# Changing a minibinder against a TAXI family solute-binding protein

The target is the solute-binding subunit of a TAXI family TRAP transporter from Rhodospirillales, and the sequence used may cover just one domain. Such subunits capture small molecules and deliver them to a transporter in the membrane.

Target sequence: MNIRIGTSEVDGTFHRQGEAIASFLRKKYTVETKPMTGSSVGSALGLDSGELEFGFSASNWIGRALRGENPFDNPISLRMVAPANVGPMFFVVREDSKLYHINDMRGCRVAVNFRDSGMFQHTKTIFGILGISFDEFAPVYVGFEEGAEKLIKGEIDAQWQCPIPNPVMTKLANKLNVRVLEYGSGQLEEVIEKGKFYRQTTMHKGSFRGVLSDTKQVGVLNVIATHERVNSEQVKDFVVSMITNARELGKIEELFTGLNDLFSEIGKEGRSIIEPGCVRLHDGAVEAYREFGLL

Starting minibinder, 74 residues: MNIRELIKEFAELLEQIKETGGKDKELFKKAIKVYEKIEKKIFKDDYDDYLKELEKLNDVEKLEKIKKNSFFRQ

A model of the two together, with the target as the first chain:
């Protein structure tokens, strides 16, 4: 009874989340967390080869794998198992600026992360949907910490950030009064409609100093996925373990603090919550959710 | 080479670099070349702009940028 879970490298968040889940599964299974070169992409390939039974991934990579889109050479029959976490992606400005909405960034210096980052790819996708050309502002290609320092120094006007909790923003907000930008009328709905792997999420009041009310933002769901051929009893046991231990998982790993709420959301709004881009749940996962009255 | 073979080769090269304590410069050159092939498959049209920026970096800077790439962290 062996379960192998693909994760990020050992110092990554998926690895910490994988070890937390593994601690509960080891009551019934021999569980190995496997740091995968290429993280989401590596896990999809390991699921395809039979090296893994489960893998952590950002949900957009699961969709690419299912359709055989780059970098994948062939479709992979992946299935969704469970949510891991979601957090808002957001733009932060100095409070004394005149920026309040996404459209106000036109003509501004905006830190959008490294050119080869997933965060920059999200900016390209979101701005593409909204019709905002990169020629309409001055992109700055720096990481989260350097961007926060540039915001303090007045060298940029806005910075693209994630997730919540956010240690960088918590530290920044002790030094600088800040504001989080909001989407304009209809913009968030358009991004969610056209960006198949994006979801609306709430950035709660007090997420860091300067977040004065709940705001709606775009998030990407991180998930656990499996291959279609993986044994349904193992998949069911995996989901049952996550549901029954969701609160304790949140105590062990900060990125799971919202996990119980994610399962409740599935129960309230249906399976589309965990099937972004129409990537289907594994039959074993469906069985688990039904037993808990969540589907 | 397909993406599976490229990722496997890259992982093997990283292990060899670790085992040799980072002293074999040829392993770094090989790893960077394999990584560049992986990046081309992921980014396609955006890759040419990325290559121009990468060409401004020395091998140490390139490796540091590779370590920070979100592809390998998510």
């Amino acid at each position: 009874m062996n379960i192998r879970i693909g994760t990020s490298e050992v110092d990554g968040t998926f690895h910490r989340q994988g070890e937390a889940i593994a601690s509960f599964l080891r009551k019934k299974y021999t569980v190995e967390t496997k740091p995968m070169t290429g993280s989401s992409v590596g896990s999809a390939l390991g699921l395809d080869s039979g090296e893994l039974e489960f893998g952590f991934s950002a949900s957009n990579w699961i969709g690419r794998a299912l359709r055989g889109e780059n970098p994948f050479d062939n479709p992979i029959s992946l299935r969704m198992v469970a949510p891991a976490n979601v957090g808002p992606m957001f733009f932060v400005v100095r409070e004394d600026s005149k920026l309040y909405h996404i459209n106000d960034m036109r003509g501004c210096r905006v830190a959008v992360n490294f050119r080869d980052s997933g965060m920059f790819q999200h900016t390209k996708t979101i701005f593409g949907i909204l019709g905002i050309s990169f020629d309409e502002f001055a992109p700055v290609y720096v990481g989260f910490e350097e961007g926060a320092e540039k915001l303090i120094k007045g060298e940029i006007d806005a910075q693209w950030q994630c997730p919540i909790p956010n240690p960088v923003m918590t530290k920044l907000a002790n030094k600088l009064n800040v504001r989080v930008l909001e989407y304009g009328s209809g913009q968030l709905e358009e991004v969610i409609e056209k960006g198949k792997f994006y979801r609306q999420t709430t950035m709660h009041k007090g997420s860091f100093r300067g977040v004065l009310s709940d705001t709606k933002q775009v998030g990407v769901l991180n998930v656990i996925a499996t291959h279609e051929r993986v044994n349904s009893e193992q998949v069911k046991d995996f989901v049952v373990s996550m549901i029954t231990n969701a609160r304790e998982l949140g105590k062990i790993e900060e990125l799971f603090t919202g996990l119980n709420d994610l399962f409740s959301e599935i129960g309230k709004e249906g399976r589309s919550i965990i099937e972004p881009g129409c990537v289907r749940l594994h039959d074993g996962a469906v069985e688990a959710y039904r037993e808990f009255g969540l589907l | 080479m397909n993406i599976r073979e490229l990722i496997k080769e890259f992982a093997e090269l990283l292990e060899q670099i670790k085992e040799t304590g980072g002293k074999d410069k040829e392993l770094f050159k090989k790893a960077i070349k394999v990584y560049e092939k992986i990046e081309k498959k992921i980014f396609k049209d955006d890759y040419d702009d990325y290559l121009k920026e990468l060409e401004k970096l020395n091998d140490v800077e390139k490796l540091e940028k590779i370590k920070k790439n979100s592809f390998f962290r998510q």

The site spans helices, loops and a little strand. It includes the target's stretch from T37 to S49, a loop from N70 to D73, the segment from F114 to Q121, and the acidic pair E145 and E146. All structures and binding effects described here were calculated, and only experiments could confirm them.

Each trial altered the best design so far, called the template, and was compared with it. The first template was the starting design, which could not be placed on the target with confidence.

## Trial 1: A11T and F72Y

Binder A11, in helix 1, became threonine, and the loop residue F72 became tyrosine. Neither had known target contacts. Computed binding went down, and both changes were dropped. Each added a hydroxyl group, but the variant's position was also uncertain, so the structure offered no explanation.

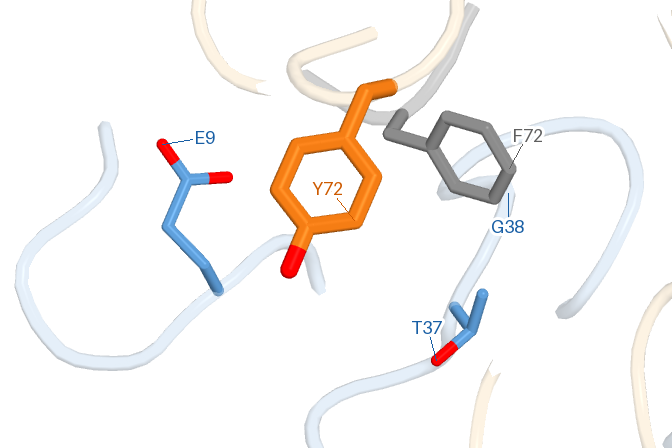
Binder change F72Y near target E9, T37 and G38, with the old side chain gray, the new one orange and target residues blue, as in all close-ups. Only one of the repeated predictions is pictured each time, with dashes for its possible hydrogen bonds; the discussion ignores those that don't recur across predictions.

## Trial 2: F71Y and R73K

Two binder loop residues near the C-terminus, both without assignable partners, received similar replacements: tyrosine for F71 and lysine for R73. The pair was predicted to weaken binding and was not kept. The aromatic ring and the positive charge survived, but with no reliable complex the cause remained unknown.

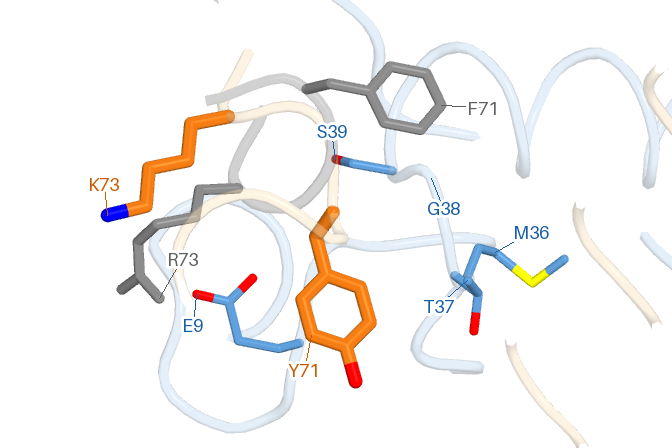
F71Y and R73K near target E9, M36, T37, G38 and S39, with the old binder laid onto the new pose.

## Trial 3: I42S

Binder I42, in helix 2 and with no established contacts, became a small, polar serine. Predicted binding was weaker, so isoleucine stayed. Removing hydrophobic bulk may have cost packing within the binder or against the target, though this variant could not be placed well enough to tell.

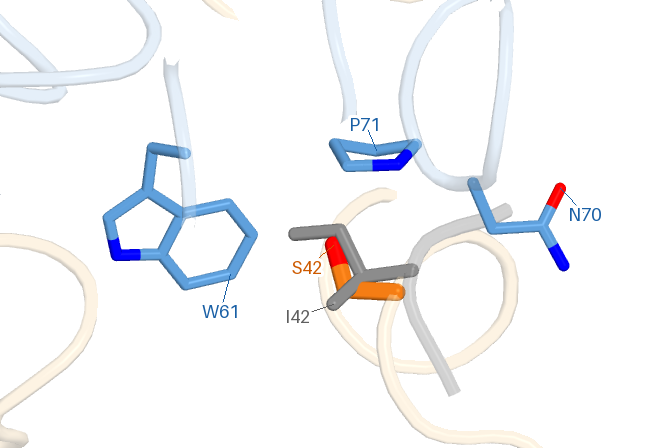
I42S near target W61, N70 and P71.

## Trial 4: R4G, Y35R and F43Y

Binder R4 in helix 1 became glycine, while Y35 and F43 in helix 2 became arginine and tyrosine. What the original residues touched was unknown. Together the changes were predicted to impair binding, and they were discarded. Glycine tends to destabilize helices, but the binding mode was still unresolved and no single change could be blamed.

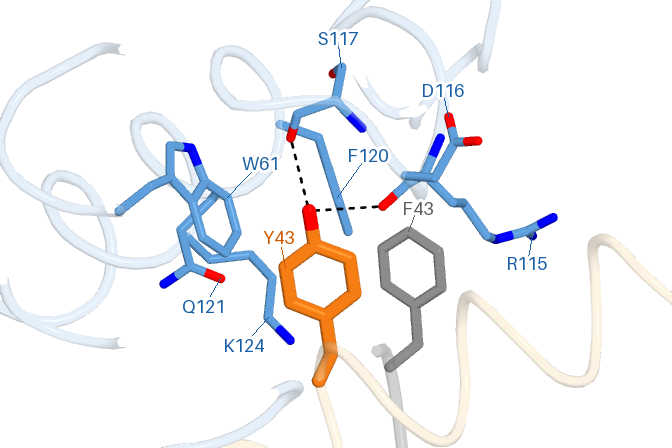
F43Y near target W61, R115, D116, S117, F120, Q121 and K124.

## Trial 5: N2R and D48G

Binder N2, at the N-terminus, became arginine, and D48, in the loop before helix 3, became glycine. Neither had an identifiable partner beforehand. Computed binding went up, and this variant became the template.

The binder now had a credible position. Its R2 lay against target D73, and the backbone of its G48 formed a hydrogen bond with target D116. Adding a positive charge and removing a negative one plausibly suited these two aspartates, and glycine may have let the loop bend more easily. The shares of the two changes could not be separated.

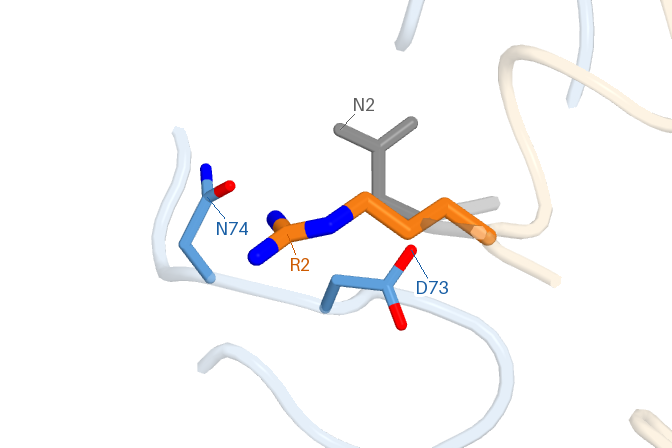
N2R near target D73 and N74.

## Trial 6: I7S and F71L

Binder I7 in helix 1, which rested on target T37, became serine. Binder F71, which covered target G38 and V41, became leucine. Predicted binding was much weaker, and the template was retained.

The variant no longer had a dependable position on the target. Both changes removed nonpolar surface from the same patch, a likely reason for the loss. A target glycine has no side chain and leaves backbone exposed, which a flat ring can cover well.

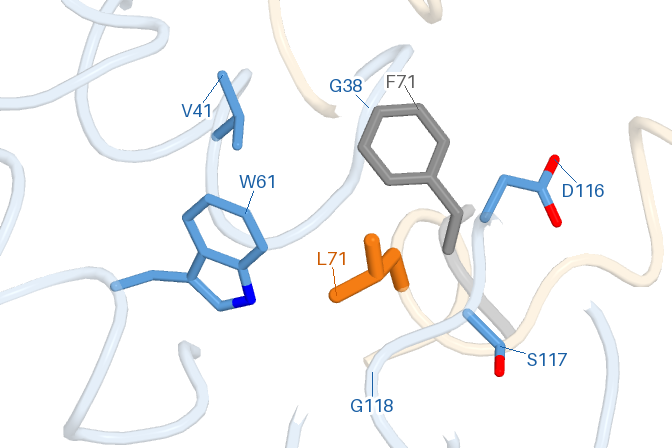
F71L near target G38, V41, W61, D116, S117 and G118.

## Trial 7: R2K

Binder R2, lying against target D73, became lysine, which keeps the charge on a smaller end group. This single change was predicted to strengthen binding greatly, and it was carried forward.

K2 touched the same aspartate. Elsewhere, binder F10 lost contact with target T37, and binder I42 with target W61. These contacts did not account for the gain, although the difference between the two side chains may have let the binder settle differently.

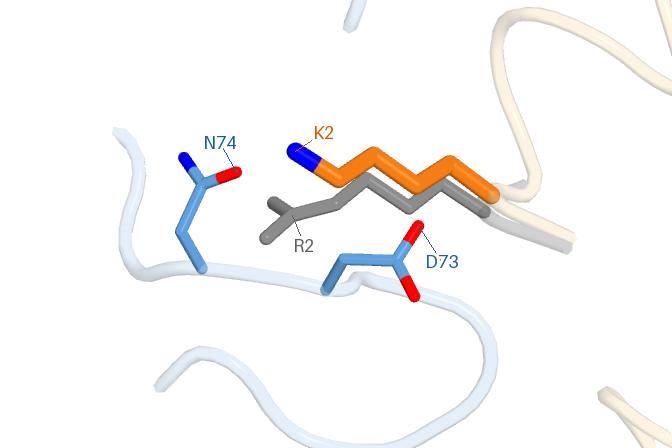
R2K near target D73 and N74.

## Trial 8: K44S

Binder K44, in the loop after helix 2, leaned on target N70 and was shortened to serine. Computed binding fell sharply, so lysine was kept.

S44 made no consistent target contact, and the backbone hydrogen bond from binder G48 to target D116 also disappeared. Lysine's long side chain probably supplied reach that serine lacked, and may have helped hold the loop in place.

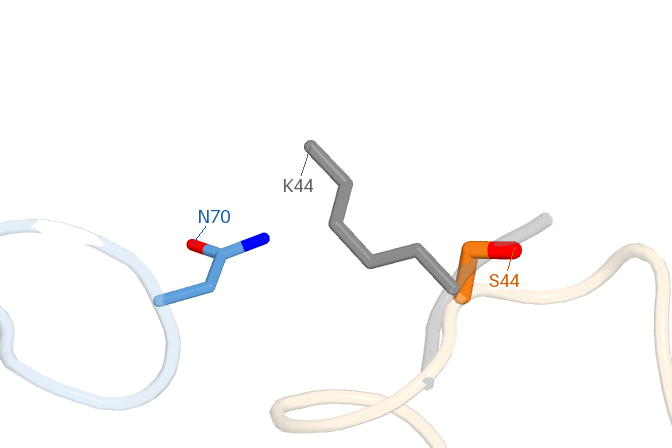
K44S near target N70.

## Trial 9: K2H, E39H and E53K

Binder K2, against target D73, became histidine. So did E39 in helix 2, which pressed on the similarly charged target D116. Binder E53 in helix 3, which touched target F114 and sat near another acid, target E146, became lysine. The set was predicted to improve binding and became the new template.

H2 stayed against target D73. H39 remained on target D116 and now hydrogen-bonded to it, while K53 kept the F114 contact and formed a salt bridge with target E146. Binder Y47 also came to rest on target R115, although binder G48 lost its hydrogen bond to D116. Replacing repulsion between acids with attraction was the likeliest source of the gain, but none of these changes was tested alone.

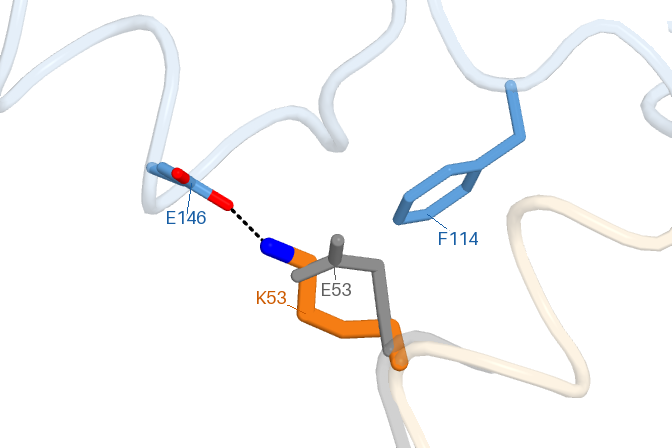
E53K near target F114 and E146.

## Trial 10: G48A and F71Y

Binder G48, now only brushing target D116, became alanine. Binder F71, on target G38 and V41, became tyrosine. The pair was predicted to weaken binding substantially and was set aside.

A48 had no lasting target contact, and Y71 merely grazed target G38, S39 and W61. New contacts did not compensate: binder H2 hydrogen-bonded to target D73, I42 met target W61, and F72 met target G38. The added hydroxyl may have unseated the ring, or alanine may have restricted a loop that needed glycine's flexibility.

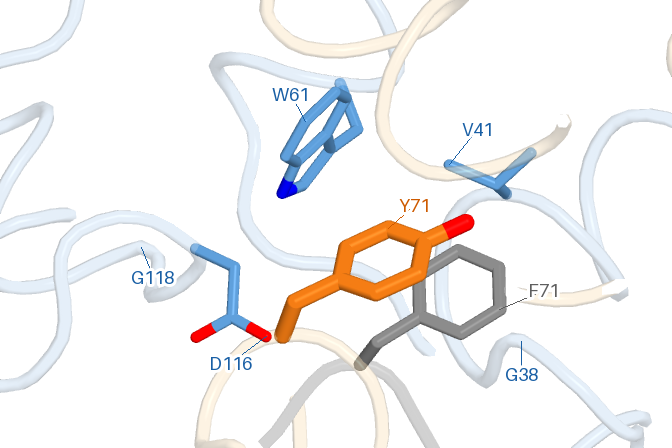
F71Y near target G38, V41, W61, D116 and G118.

## Trial 11: D49E, Y50E and Q74Y

Binder D49 and Y50, in helix 3, both became glutamate, and the terminal Q74 became tyrosine. D49 had lain against target F114 and R115, with a salt bridge to R115 and a hydrogen bond to its backbone. Y50 also touched F114, and both binder residues hydrogen-bonded through their backbones to target D116, despite D49's matching charge. Q74 had backbone hydrogen bonds with target S39 and S40.

Predicted binding was far weaker, and the template stood. The variant could not be positioned reliably, so any reason is tentative. Y50E swapped a ring for an acid near target D116, D49E lengthened a closely engaged side chain, and Q74Y added bulk at the terminus.

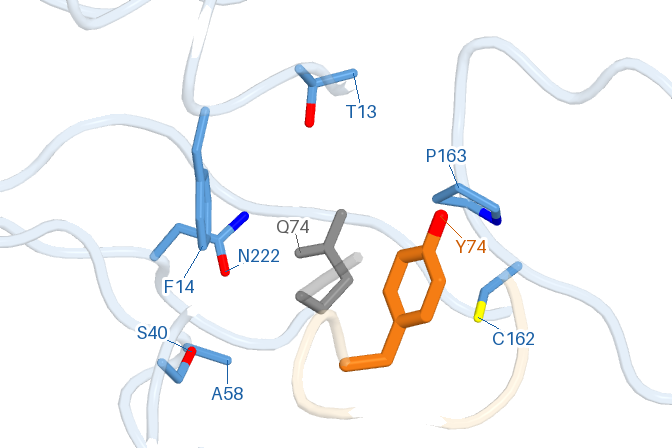
Q74Y near target T13, F14, S40, A58, C162, P163 and N222, with the variant laid onto the earlier design's pose.

## Trial 12: A11L and K41F

Binder A11, against target T37, became leucine. Binder K41 in helix 2 became phenylalanine; it had touched target P71, formed a salt bridge with target D73 and hydrogen-bonded through its backbone to target N70. Computed binding dropped steeply, and neither change was adopted.

No trustworthy binding mode remained. Phenylalanine cannot form lysine's salt bridge, and leucine may have been too large for the space alanine occupied. Either could have contributed.

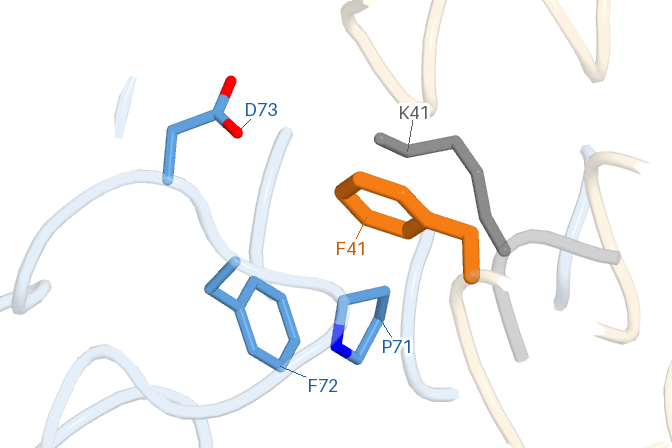
K41F near target P71, F72 and D73.

## Trial 13: Y47F and R73F

Two binder loop residues became phenylalanine: Y47, which lay on target R115, and R73, which only skimmed target S8, E9 and S39. The changes were predicted to impair binding severely and were rejected.

F47 still touched R115. F73 settled on target G38 and made a backbone-to-backbone hydrogen bond with target S40, while binder H2 gained a hydrogen bond to target D73 and I42 reached target W61. However, binder F71 left target G38 and V41, and binder K41 left target P71. The new ring may have displaced F71, showing how one residue's added contacts could come at a neighbor's expense.

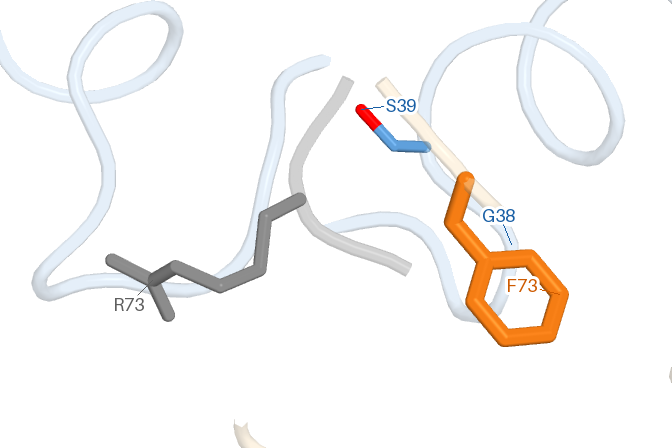
R73F near target G38 and S39, with the old binder laid onto the new pose.

## Trial 14: I3F, I7L and D49N

Binder I3 in helix 1, which touched target L45 and P71 and hydrogen-bonded through its backbone to target D73, became phenylalanine. Binder I7, on target T37, became leucine. Binder D49, engaged with target F114, R115 and D116, became neutral asparagine. Computed binding went down a long way, leaving the template unchanged.

F3 kept the old contacts and added target V41, L7 added target G38, and binder R4 gained a backbone hydrogen bond to target D73. N49 still touched F114 and hydrogen-bonded to the R115 backbone, but lost the salt bridge and the hydrogen bond to D116. Binder K41 also lost its salt bridge with D73. The missing charge pairs probably outweighed both the extra packing and the relief of repulsion from D116.

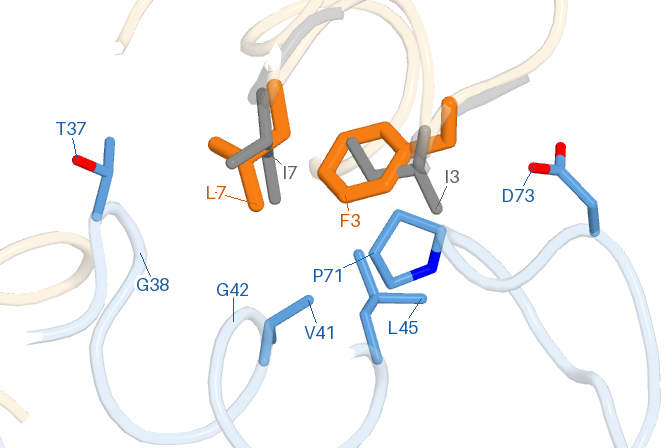
I3F and I7L near target T37, G38, V41, G42, L45, P71 and D73.

## Trial 15: F71L and Q74A

Binder F71, on target G38 and V41, became leucine, and Q74, hydrogen-bonded to target S39 and S40, became alanine. Predicted binding was considerably weaker, and the changes were not kept.

L71 held no stable contact, and A74 only brushed target S40, W61 and G118. Binder F72 shifted from target T37 to G38, and binder K65 lost its salt bridge with target E145, although binder H2 gained a hydrogen bond to target D73. The smaller side chains apparently let the tail rearrange, which could explain why even Q74's backbone bonds vanished.

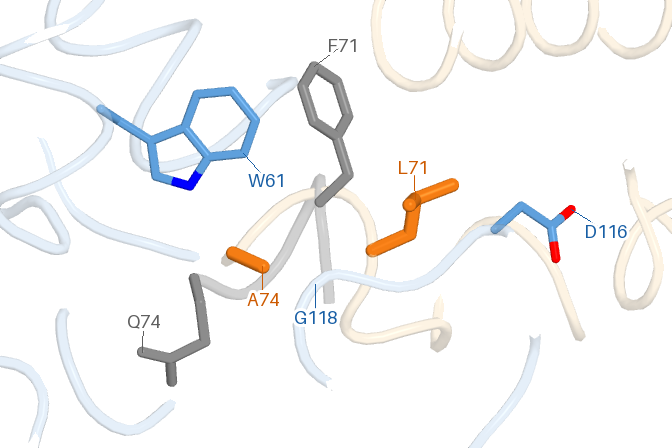
Q74A and F71L near target W61, D116 and G118, with the old binder laid onto the new pose.

## The resulting design

The best design was the template from trial 9, which differed from the start by N2H, E39H, D48G and E53K. Its predicted binding was far stronger than the starting design's, and its interface was modelled with confidence.

Final sequence: MHIRELIKEFAELLEQIKETGGKDKELFKKAIKVYEKIHKKIFKDDYGDYLKKLEKLNDVEKLEKIKKNSFFRQ

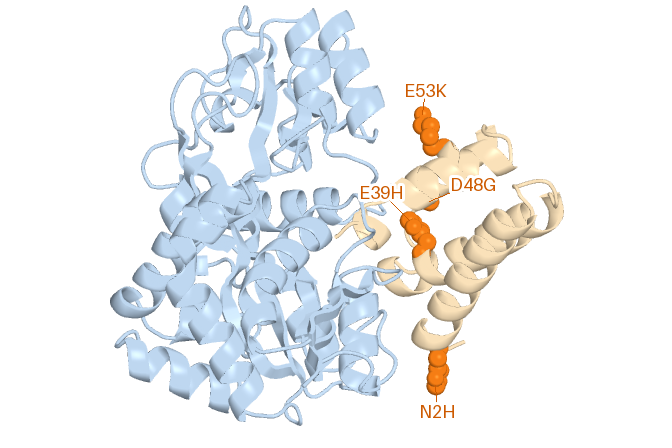
The whole final complex, with the target pale blue, the binder pale orange and side chains that differ from the start shown as orange spheres.

## What this target wants from a binder

The predictions favored positive or hydrogen-bonding partners for the target's acids. Binder K41 paired with target D73, H39 with D116, K53 with E146, and K65 with E145. Binder R4 paired with target D48, although it was never varied alone. At binder position 2, lysine was clearly preferred to arginine, while histidine arrived only alongside other changes.

Around target F114 and R115, the favored arrangement was a short acid at binder position 49, flanked by Y47 and Y50, with glycine at 48. Along the target's N70 and P71, binder I42 and the long K44 provided packing, and serine at either position lowered predicted binding.

The target's stretch from T37 to L45 was covered by nonpolar binder residues I3, I7, A11, F71 and F72, with Q74 adding backbone hydrogen bonds. Binder F43 lay across target D116, S117 and Q121. Every variant with leucine or tyrosine at binder position 71 fared worse, though each carried a second change.

The predictions argued against acids at binder positions 39 and 53, giving up the salt bridges at 41 and 49, and adding bulk that could displace F71. Most of these preferences came from combined changes, so they apply more firmly to groups of residues than to any single one.